The binder, a nanobody, covered a largely helical surface of a Trm112p-domain-containing protein from Basidiomycota. Hydrophobic side chains filled the middle of this surface, with charged and polar residues around its edges. All structures and changes in binding described here were computed, not measured.

Target sequence: MVRLITHNILACHVKGCTSNNFPLQLQGVQIELREAEFNPEFLKTFLPKIEWKALVDTAKEARDTSLPLEQPEMLDDEFLKNLHHVLLEIHIEEGTMICPNCKHNYPISNGIPNMLLAEHEVG

Starting nanobody sequence: QVQLVETGGGLVQPGGSLRLSCTASGFTSGIEFETWYRQAPGKQRELVAVIFSIGGLTNYTDSVRGRFTISRDNTKNMVYLQMNSLKPEDTAVYYCNVDMLKSWGQGTQVTVSS

Here is the predicted structure of the unmutated complex.
């Protein structure tokens, strides 16, 4: 079940697609919000691995504007709860992710992305 | 009900190795990512490692990077933590979790002592 945390780590993996292959562009997506347990230790540890601009932009597509445009210096409780909601509570149930470089489509159905490639597309 | 069972802990000398296993059952949907945490006496539970089902990407806390490896067996729905070059500081109860579940297993004790 794809959440924005997974979208933030996925790049295109078509053979030879090694630049401008992230973030995957969302098209025709249907969003579902589901509660997850708040875990500030997870968030603090994972925060340095987040592609921040991509997360904020993707959150806006899911109609969430709670995150600041720039990553803040202070990690107060309000920020961590907003980060938790965006990363872990926004699910993509239907739609397509599209590579901005090679335009390969990764469809999502029932929250499951099809990341399989044809034989000639594998490296 | 979702159940988490950790196994593989034990007493080992510094420099030794252990492999922890995590079995998760009772799920009605697929798992997006799995985690290992540890809790030493008198300390808060801390994240050790994470592995994502899609893409196979992993991440580790700095103190274990290069020594621990998280992996999964998709056919058995099992997650492992291979712990090498163990240090006394690694002594803790180790817990697995999936998709940030609210409930926890019993954990498995790892003790590194000479």
């Amino acid at each position: 079940m794809v959440r924005l945390i997974t979208h933030n780590i996925l790049a295109c993996h078509v053979k030879g697609c090694t630049s401008n292959n992230f973030p995957l562009q969302l098209q025709g997506v249907q969003i579902e919000l589901r509660e997850a347990e708040f875990n500030p230790e997870f968030l603090k540890t994972f925060l340095p691995k987040i592609e921040w601009k991509a997360l904020v932009d993707t959150a806006k597509e899911a109609r969430d504007t709670s995150l600041p445009l720039e990553q803040p210096e202070m990690l107060d409780d309000e920020f961590l709860k907003n980060l938790h909601h965006v990363l872990l509570e926004i699910h993509i149930e239907e739609g397509t992710m599209i590579c901005p470089n090679c335009k390969h489509n990764y469809p999502i159905s029932n929250g499951i992305p099809n990341m399989l490639l044809a034989e000639h597309e594998v490296g | 009900q979702v159940q988490l069972v950790e196994t593989g802990g034990g007493l080992v000398q510094p420099g030794g190795s252990l492999r922890l296993s995590c079995t998760a059952s009772g799920f009605t949907s697929g798992i997006e990512f799995e985690t290992w945490y540890r809790q030493a006496p008198g300390k808060q539970r801390e994240l050790v490692a994470v592995i994502f089902s899609i893409g196979g990407l992993t991440n580790y806390t700095d103190s274990v990077r290069g020594r621990f490896t998280i992996s999964r067996d998709n056919t058995k729905n099992m997650v492992y933590l291979q712990m090498n070059s163990l240090k006394p500081e690694d002594t803790a109860v180790y817990y697995c979790n999936v998709d940030m579940l609210k409930s926890w297993g019993q954990g498995t004790q790892v003790t590194v002592s000479s």

Residues were numbered sequentially along each chain, without an antibody numbering scheme. Each design was made from and compared with the current lead, initially the starting nanobody.

Replacing Asn59 with Arg and Lys102 with Ser strengthened predicted engagement with the target. In CDR2, Arg59 kept the contact with target Lys49 and also reached Phe46. In CDR3, Ser102 still lay against target Glu37 but lost a backbone hydrogen bond. Framework Asp62 gained a salt bridge to target Lys49. Neither replacement could be credited alone, and both were carried forward.

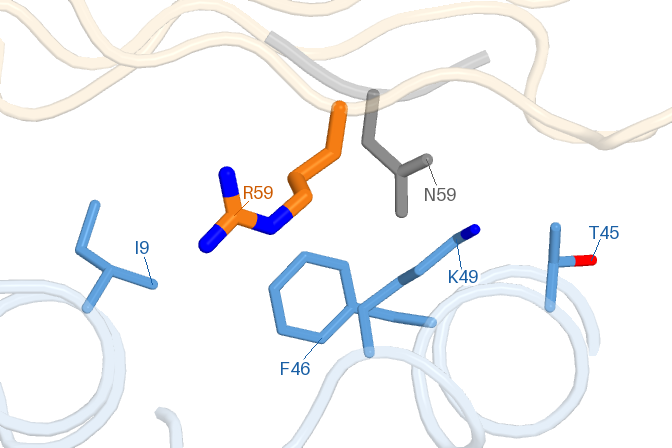
Asn59 to Arg near target Ile9, Thr45, Phe46 and Lys49, with the old side chain gray, the new one orange and target residues blue. Dashes in these pictures mark polar contacts in a single prediction; the text follows the consensus of the predictions, so the two can differ.

With Met100 to Thr in place, predicted binding rose. This CDR3 residue gave up packing on target Asn39, retained Phe42 and Leu88, and hydrogen-bonded to the Glu37 backbone. A small side chain with both methyl and hydroxyl groups may have suited this partly polar site. The design became the current lead.

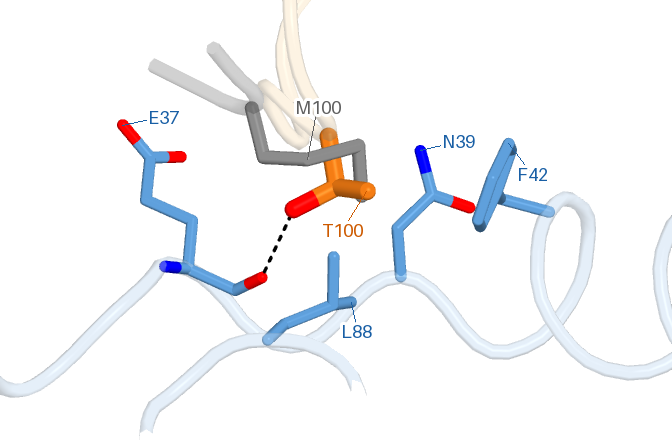
Met100 to Thr near target Glu37, Asn39, Phe42 and Leu88.

The Phe52 to Leu variant was predicted to bind far worse. The CDR2 ring had rested on target Ile5, Thr6, Ile9 and Phe46, whereas the variant yielded no reliable model of the complex. With the loop otherwise unchanged, leucine may have filled the site poorly.

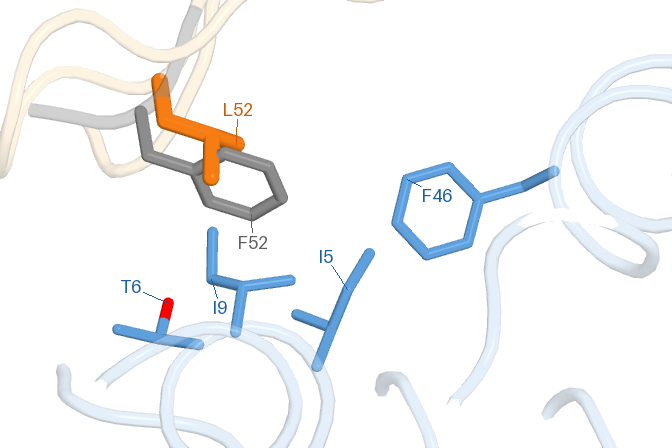
Phe52 to Leu near target Ile5, Thr6, Ile9 and Phe46.

Phe33 to Leu with Arg59 to Phe disfavored complex formation in the prediction. In CDR1, Phe33 had spanned target Ile5, Phe42 and Leu88, but leucine reached only Ile5. Position 59 shifted from target Ile9, its contact in the current lead, to Phe46 and Lys49. Reduced hydrophobic coverage was one possible cause.

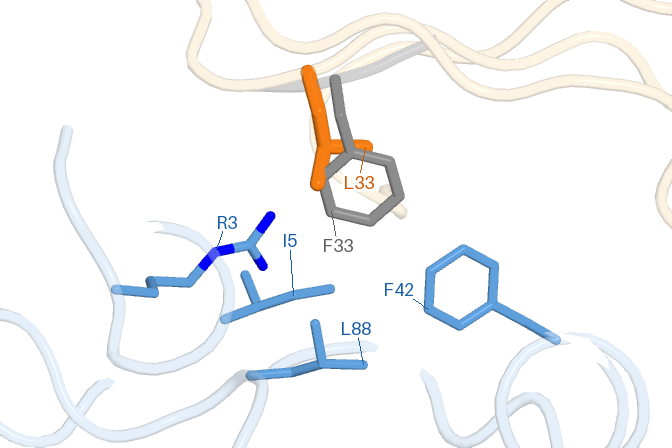
Phe33 to Leu near target Arg3, Ile5, Phe42 and Leu88.

For Ser53 to Thr with Asn97 to Ser, the predicted outcome against the current lead was a wash. Position 53 in CDR2 made no stable contact either way, and Asn97 in CDR3 had only grazed target Asn39, so little was apparently at stake. Neither replacement was kept.

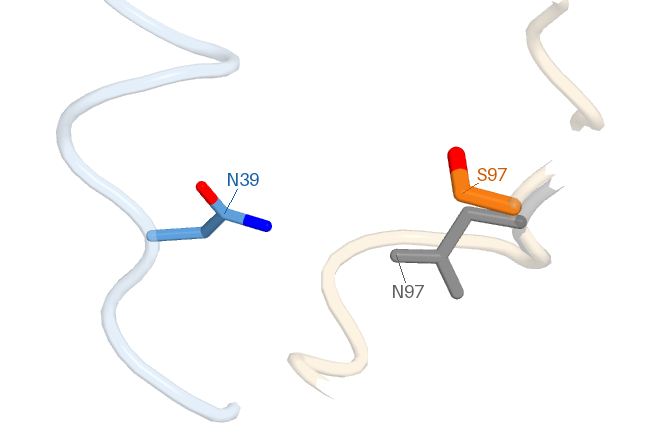
Asn97 to Ser near target Asn39.

With Glu32 to Arg and Phe33 to Val, modelled engagement faded sharply. Glu32 in CDR1 had formed a salt bridge with target Arg3 and hydrogen bonds to its backbone and to Thr6. Arginine held none of these, and valine merely brushed target Arg3 and Ile5. Charge reversal and the missing ring could both have contributed.

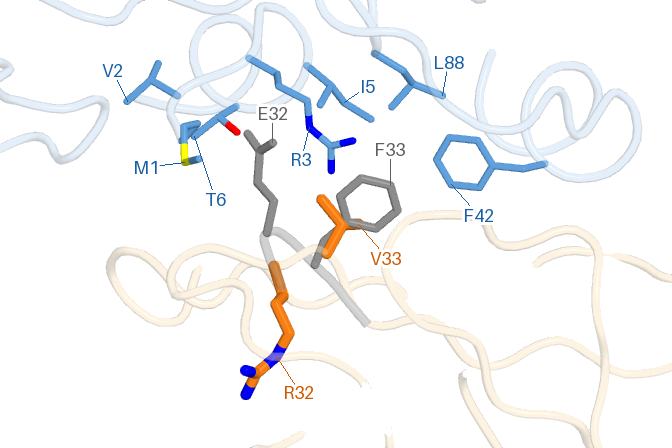
Glu32 to Arg and Phe33 to Val near target Met1, Val2, Arg3, Ile5, Thr6, Phe42 and Leu88.

With Phe52 to Tyr and Arg59 to Lys in place, predicted binding fell steeply. Tyr52 retained target Ile5, Thr6 and Ile9 but lost Phe46, while Lys59 kept Ile9 and hydrogen-bonded to the Lys49 backbone. Binder Ile54 and Leu57 both left target Leu10. The added hydroxyl may have unsettled this hydrophobic patch, although its effect was not isolated.

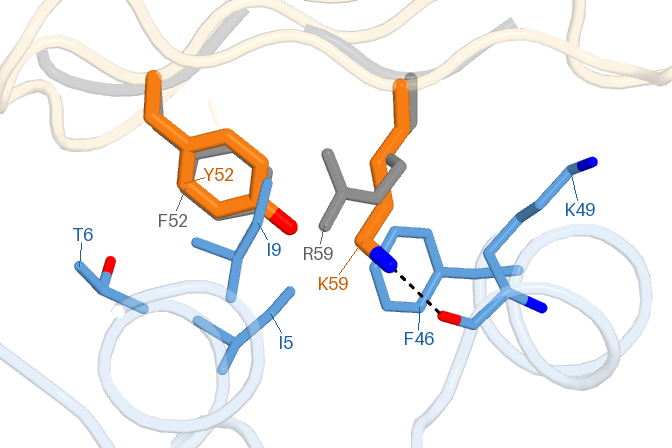
Phe52 to Tyr and Arg59 to Lys near target Ile5, Thr6, Ile9, Phe46 and Lys49.

The variant carrying Thr35 to Asp and Ser102 to Phe was expected to bind much worse. Thr35 in CDR1 had lain against target Phe42, which aspartate scarcely reached. Phe102 traded hydrogen bonds with target Glu37 for packing on Asn39, Glu41 and Phe42. A charge beside an aromatic ring and the lost polar bonds were both plausible costs.

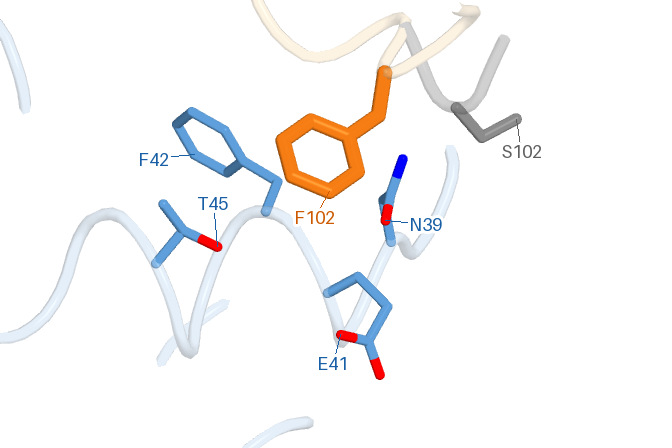
Ser102 to Phe near target Asn39, Glu41, Phe42 and Thr45, with the old binder laid onto the new pose.

Glu32 to Met with Arg59 to Gly strongly disfavored the computed complex, and no dependable pose emerged. Methionine could not reproduce the salt bridge to target Arg3, and glycine had no side chain to set against target Ile9. Either loss may have mattered.

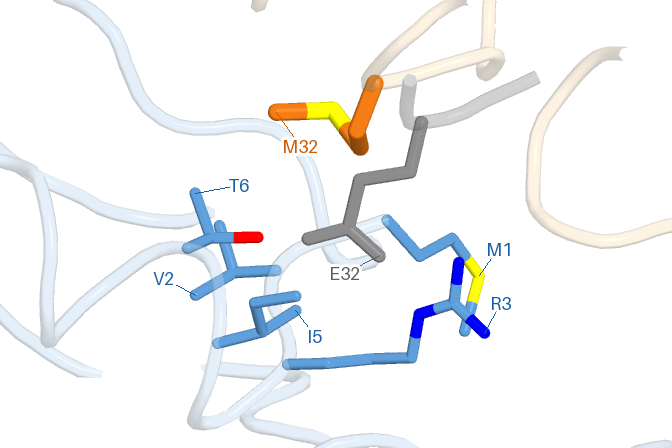
Glu32 to Met near target Met1, Val2, Arg3, Ile5 and Thr6.

The predicted outcome for Asp99 to Asn was a large loss. This CDR3 aspartate had formed a salt bridge with target Arg3, whereas the neutral amide made only marginal contact. Binder Thr100 also lost its hydrogen bond to the target Glu37 backbone. The near-identical shapes pointed to charge as the important property.

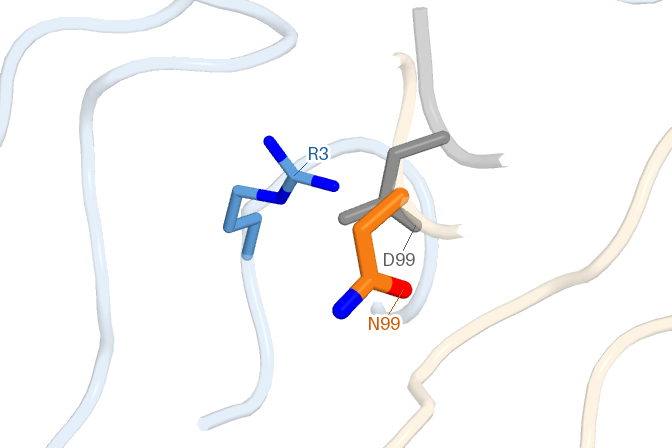
Asp99 to Asn near target Arg3.

Phe52 to Leu with Leu57 to Gly intensified predicted engagement. Leu52 left target Ile5 and Phe46, kept Thr6 and Ile9, and gained Leu10. Position 57, previously against target Ile9 and Leu10, largely withdrew. Binder Val50 now met target Ile9, and Arg59 hydrogen-bonded to the backbones of target Asn8 and Lys49. Because Leu52 alone had fared badly, glycine probably supplied the room or flexibility for CDR2 to resettle. This design became the current lead.

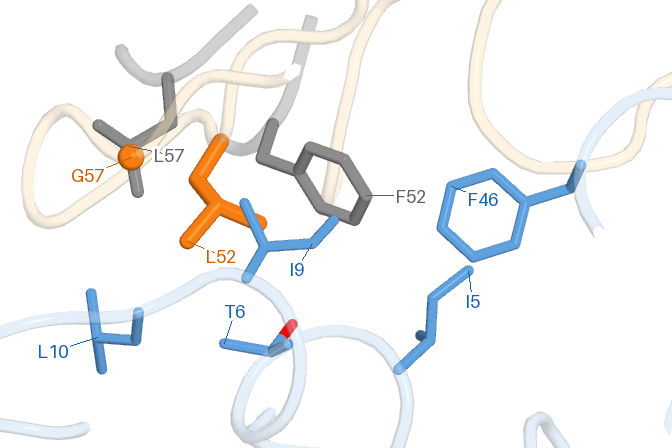
Phe52 to Leu and Leu57 to Gly near target Ile5, Thr6, Ile9, Leu10 and Phe46.

With Asp99 to Phe in place, computed binding dropped sharply and no credible pose remained. Asp99 only grazed target Arg3 and Phe42 in the current lead, so direct contacts did not explain the loss. Its charge may still have complemented Arg3.

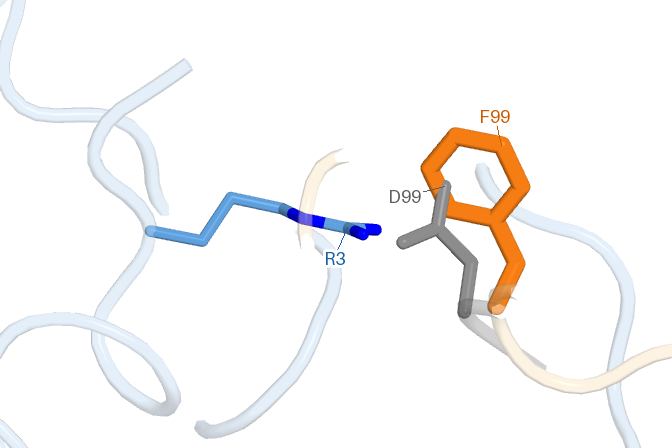
Asp99 to Phe near target Arg3.

The variant with Gly57 to Tyr and Arg59 to Tyr was predicted to bind far worse. Tyr57 found no stable partner. Tyr59 only skimmed target Phe46, giving up the bonds to Asn8 and Lys49 and the packing on Ile9. The salt bridge from binder Asp62 to target Lys49 also disappeared, suggesting that this edge of the interface had loosened.

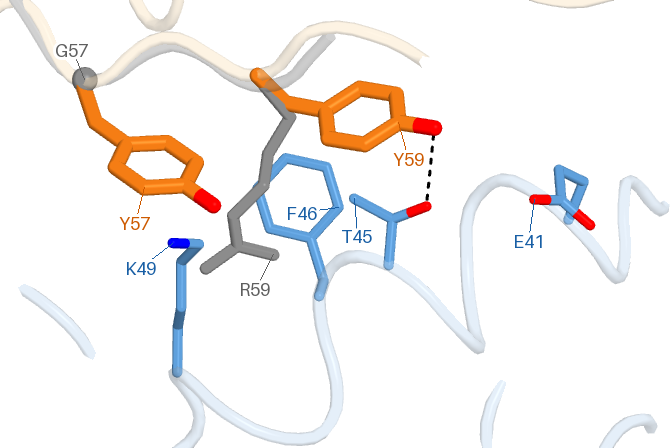
Gly57 to Tyr and Arg59 to Tyr near target Glu41, Thr45, Phe46 and Lys49, with the old binder laid onto the new pose.

Leu101 to Val left predicted complex formation essentially unaffected. Both side chains at this CDR3 position made only glancing contact with target Asn39, consistent with a peripheral role. The replacement was not kept.

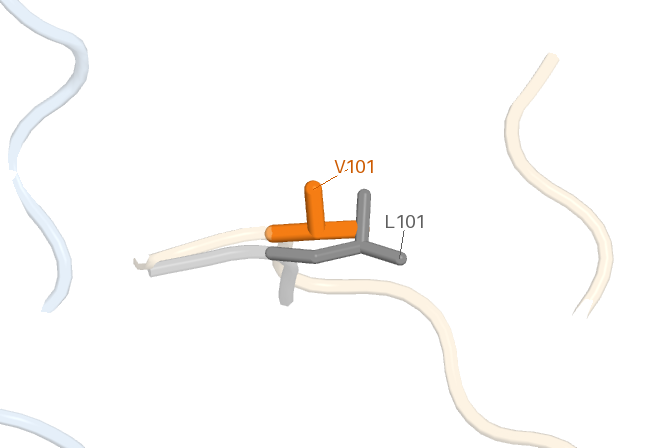
Leu101 to Val, with no target residue close enough to be drawn.

For Asp99 to Asn with Thr100 to Ile, the modelled outcome was a large loss. Asn99 stayed marginal to target Arg3. Ile100 kept target Phe42 and Leu88 but exchanged a backbone hydrogen bond to Asn39 for packing. Removing the charge at position 99, already costly in an earlier lead, may have been enough.

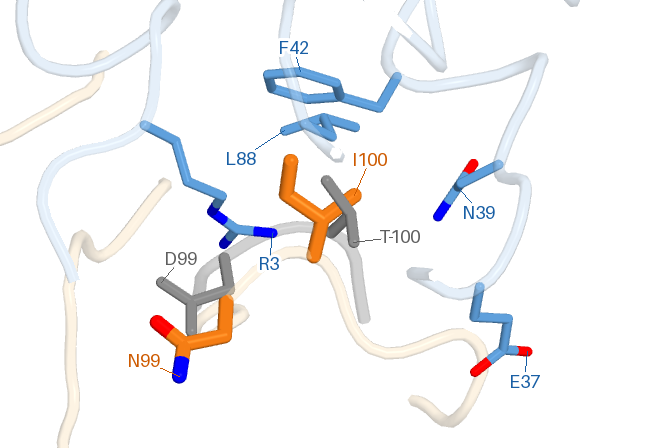
Asp99 to Asn and Thr100 to Ile near target Arg3, Glu37, Asn39, Phe42 and Leu88.

With Thr100 to Ile and Ser102 to Arg, predicted engagement weakened greatly. Ile100 preserved the threonine's contacts and added packing on target Asn39. Where serine had scarcely reached the target, Arg102 formed a salt bridge with Glu37 and a hydrogen bond to the Phe38 backbone. These added contacts did not account for the result.

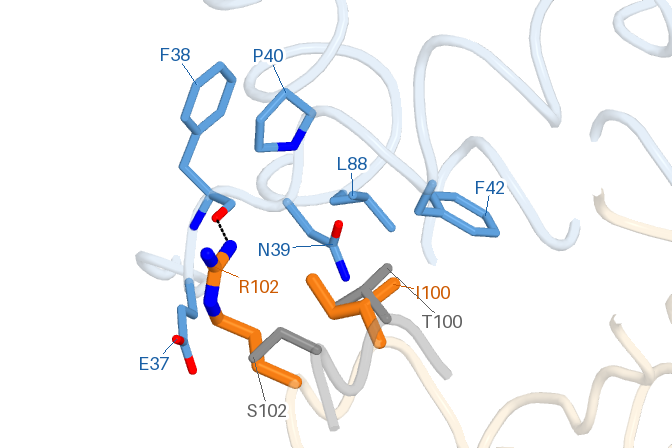
Thr100 to Ile and Ser102 to Arg near target Glu37, Phe38, Asn39, Pro40, Phe42 and Leu88.

With Arg59 returned to Asn, predicted binding fell steeply. Asparagine only rested against target Lys49, losing the hydrogen bonds to Asn8 and Lys49 and the contact with Ile9. This single replacement suggested that the current lead relied on arginine's reach and multiple hydrogen-bond donors.

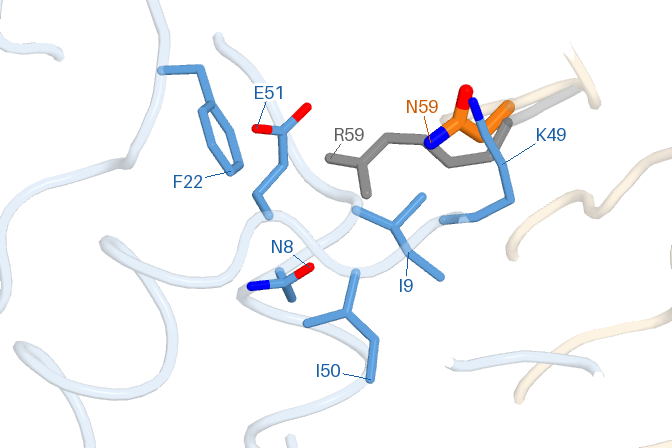
Arg59 to Asn near target Asn8, Ile9, Phe22, Lys49, Ile50 and Glu51.

The variant with Glu32 to Thr and Arg59 to Tyr was expected to bind far worse. Thr32 hydrogen-bonded to target Arg3 and the Met1 backbone but lost the salt bridge and the bond to Thr6. Tyr59 lay against target Phe46 and Lys49 without arginine's hydrogen bonds. Weakening both polar anchors probably outweighed the new contacts.

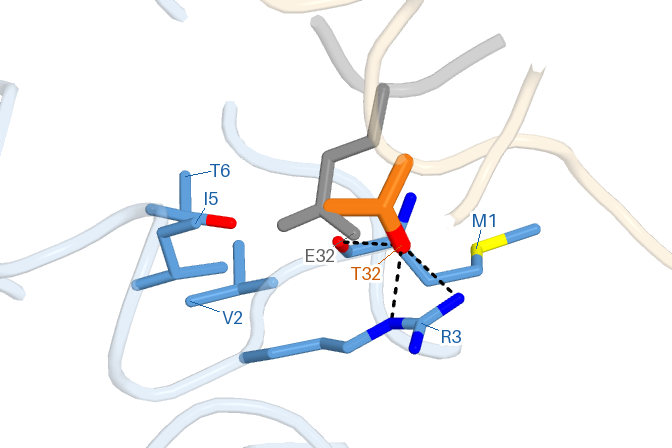
Glu32 to Thr near target Met1, Val2, Arg3, Ile5 and Thr6.

The best design overall carried Leu52, Gly57, Arg59, Thr100 and Ser102. It was predicted to bind far better than the starting nanobody, with a confidently modelled interface.

Final nanobody sequence: QVQLVETGGGLVQPGGSLRLSCTASGFTSGIEFETWYRQAPGKQRELVAVILSIGGGTRYTDSVRGRFTISRDNTKNMVYLQMNSLKPEDTAVYYCNVDTLSSWGQGTQVTVSS

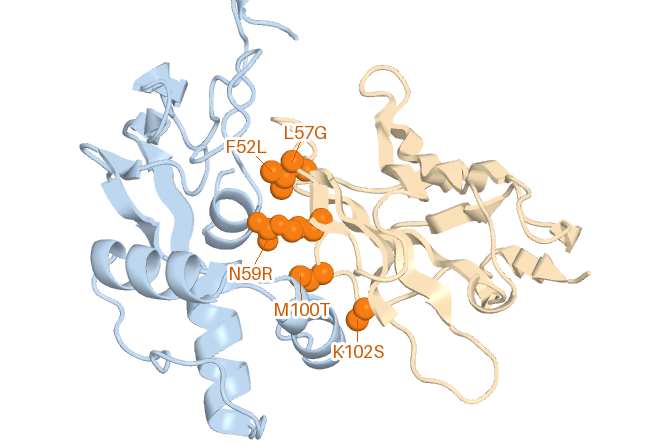
The final complex, with the target pale blue, the binder pale orange and side chains that differ from the start as orange spheres.

The predictions favored a hydrophobic center held between polar anchors. At one edge, they favored acidic binder residues near target Arg3: Glu32, which also bonded to target Thr6, and Asp99, despite its slight final contact. At the other, they favored Arg59, bonding to target Asn8 and the Lys49 backbone, alongside the salt bridge from binder Asp62 to Lys49. In the center, the preferred arrangement set aromatic Phe33 against target Ile5 and Phe42, small Thr100 against target Phe42 and Leu88, and Leu52 against target Thr6, Ile9 and Leu10, provided Gly57 accompanied it. The predictions argued against removing either acidic charge or replacing Arg59. Designs with a smaller residue at position 33, or bulkier ones at 100 or 102, also fared worse, although always alongside another replacement, and extra contacts alone did not ensure better predicted binding.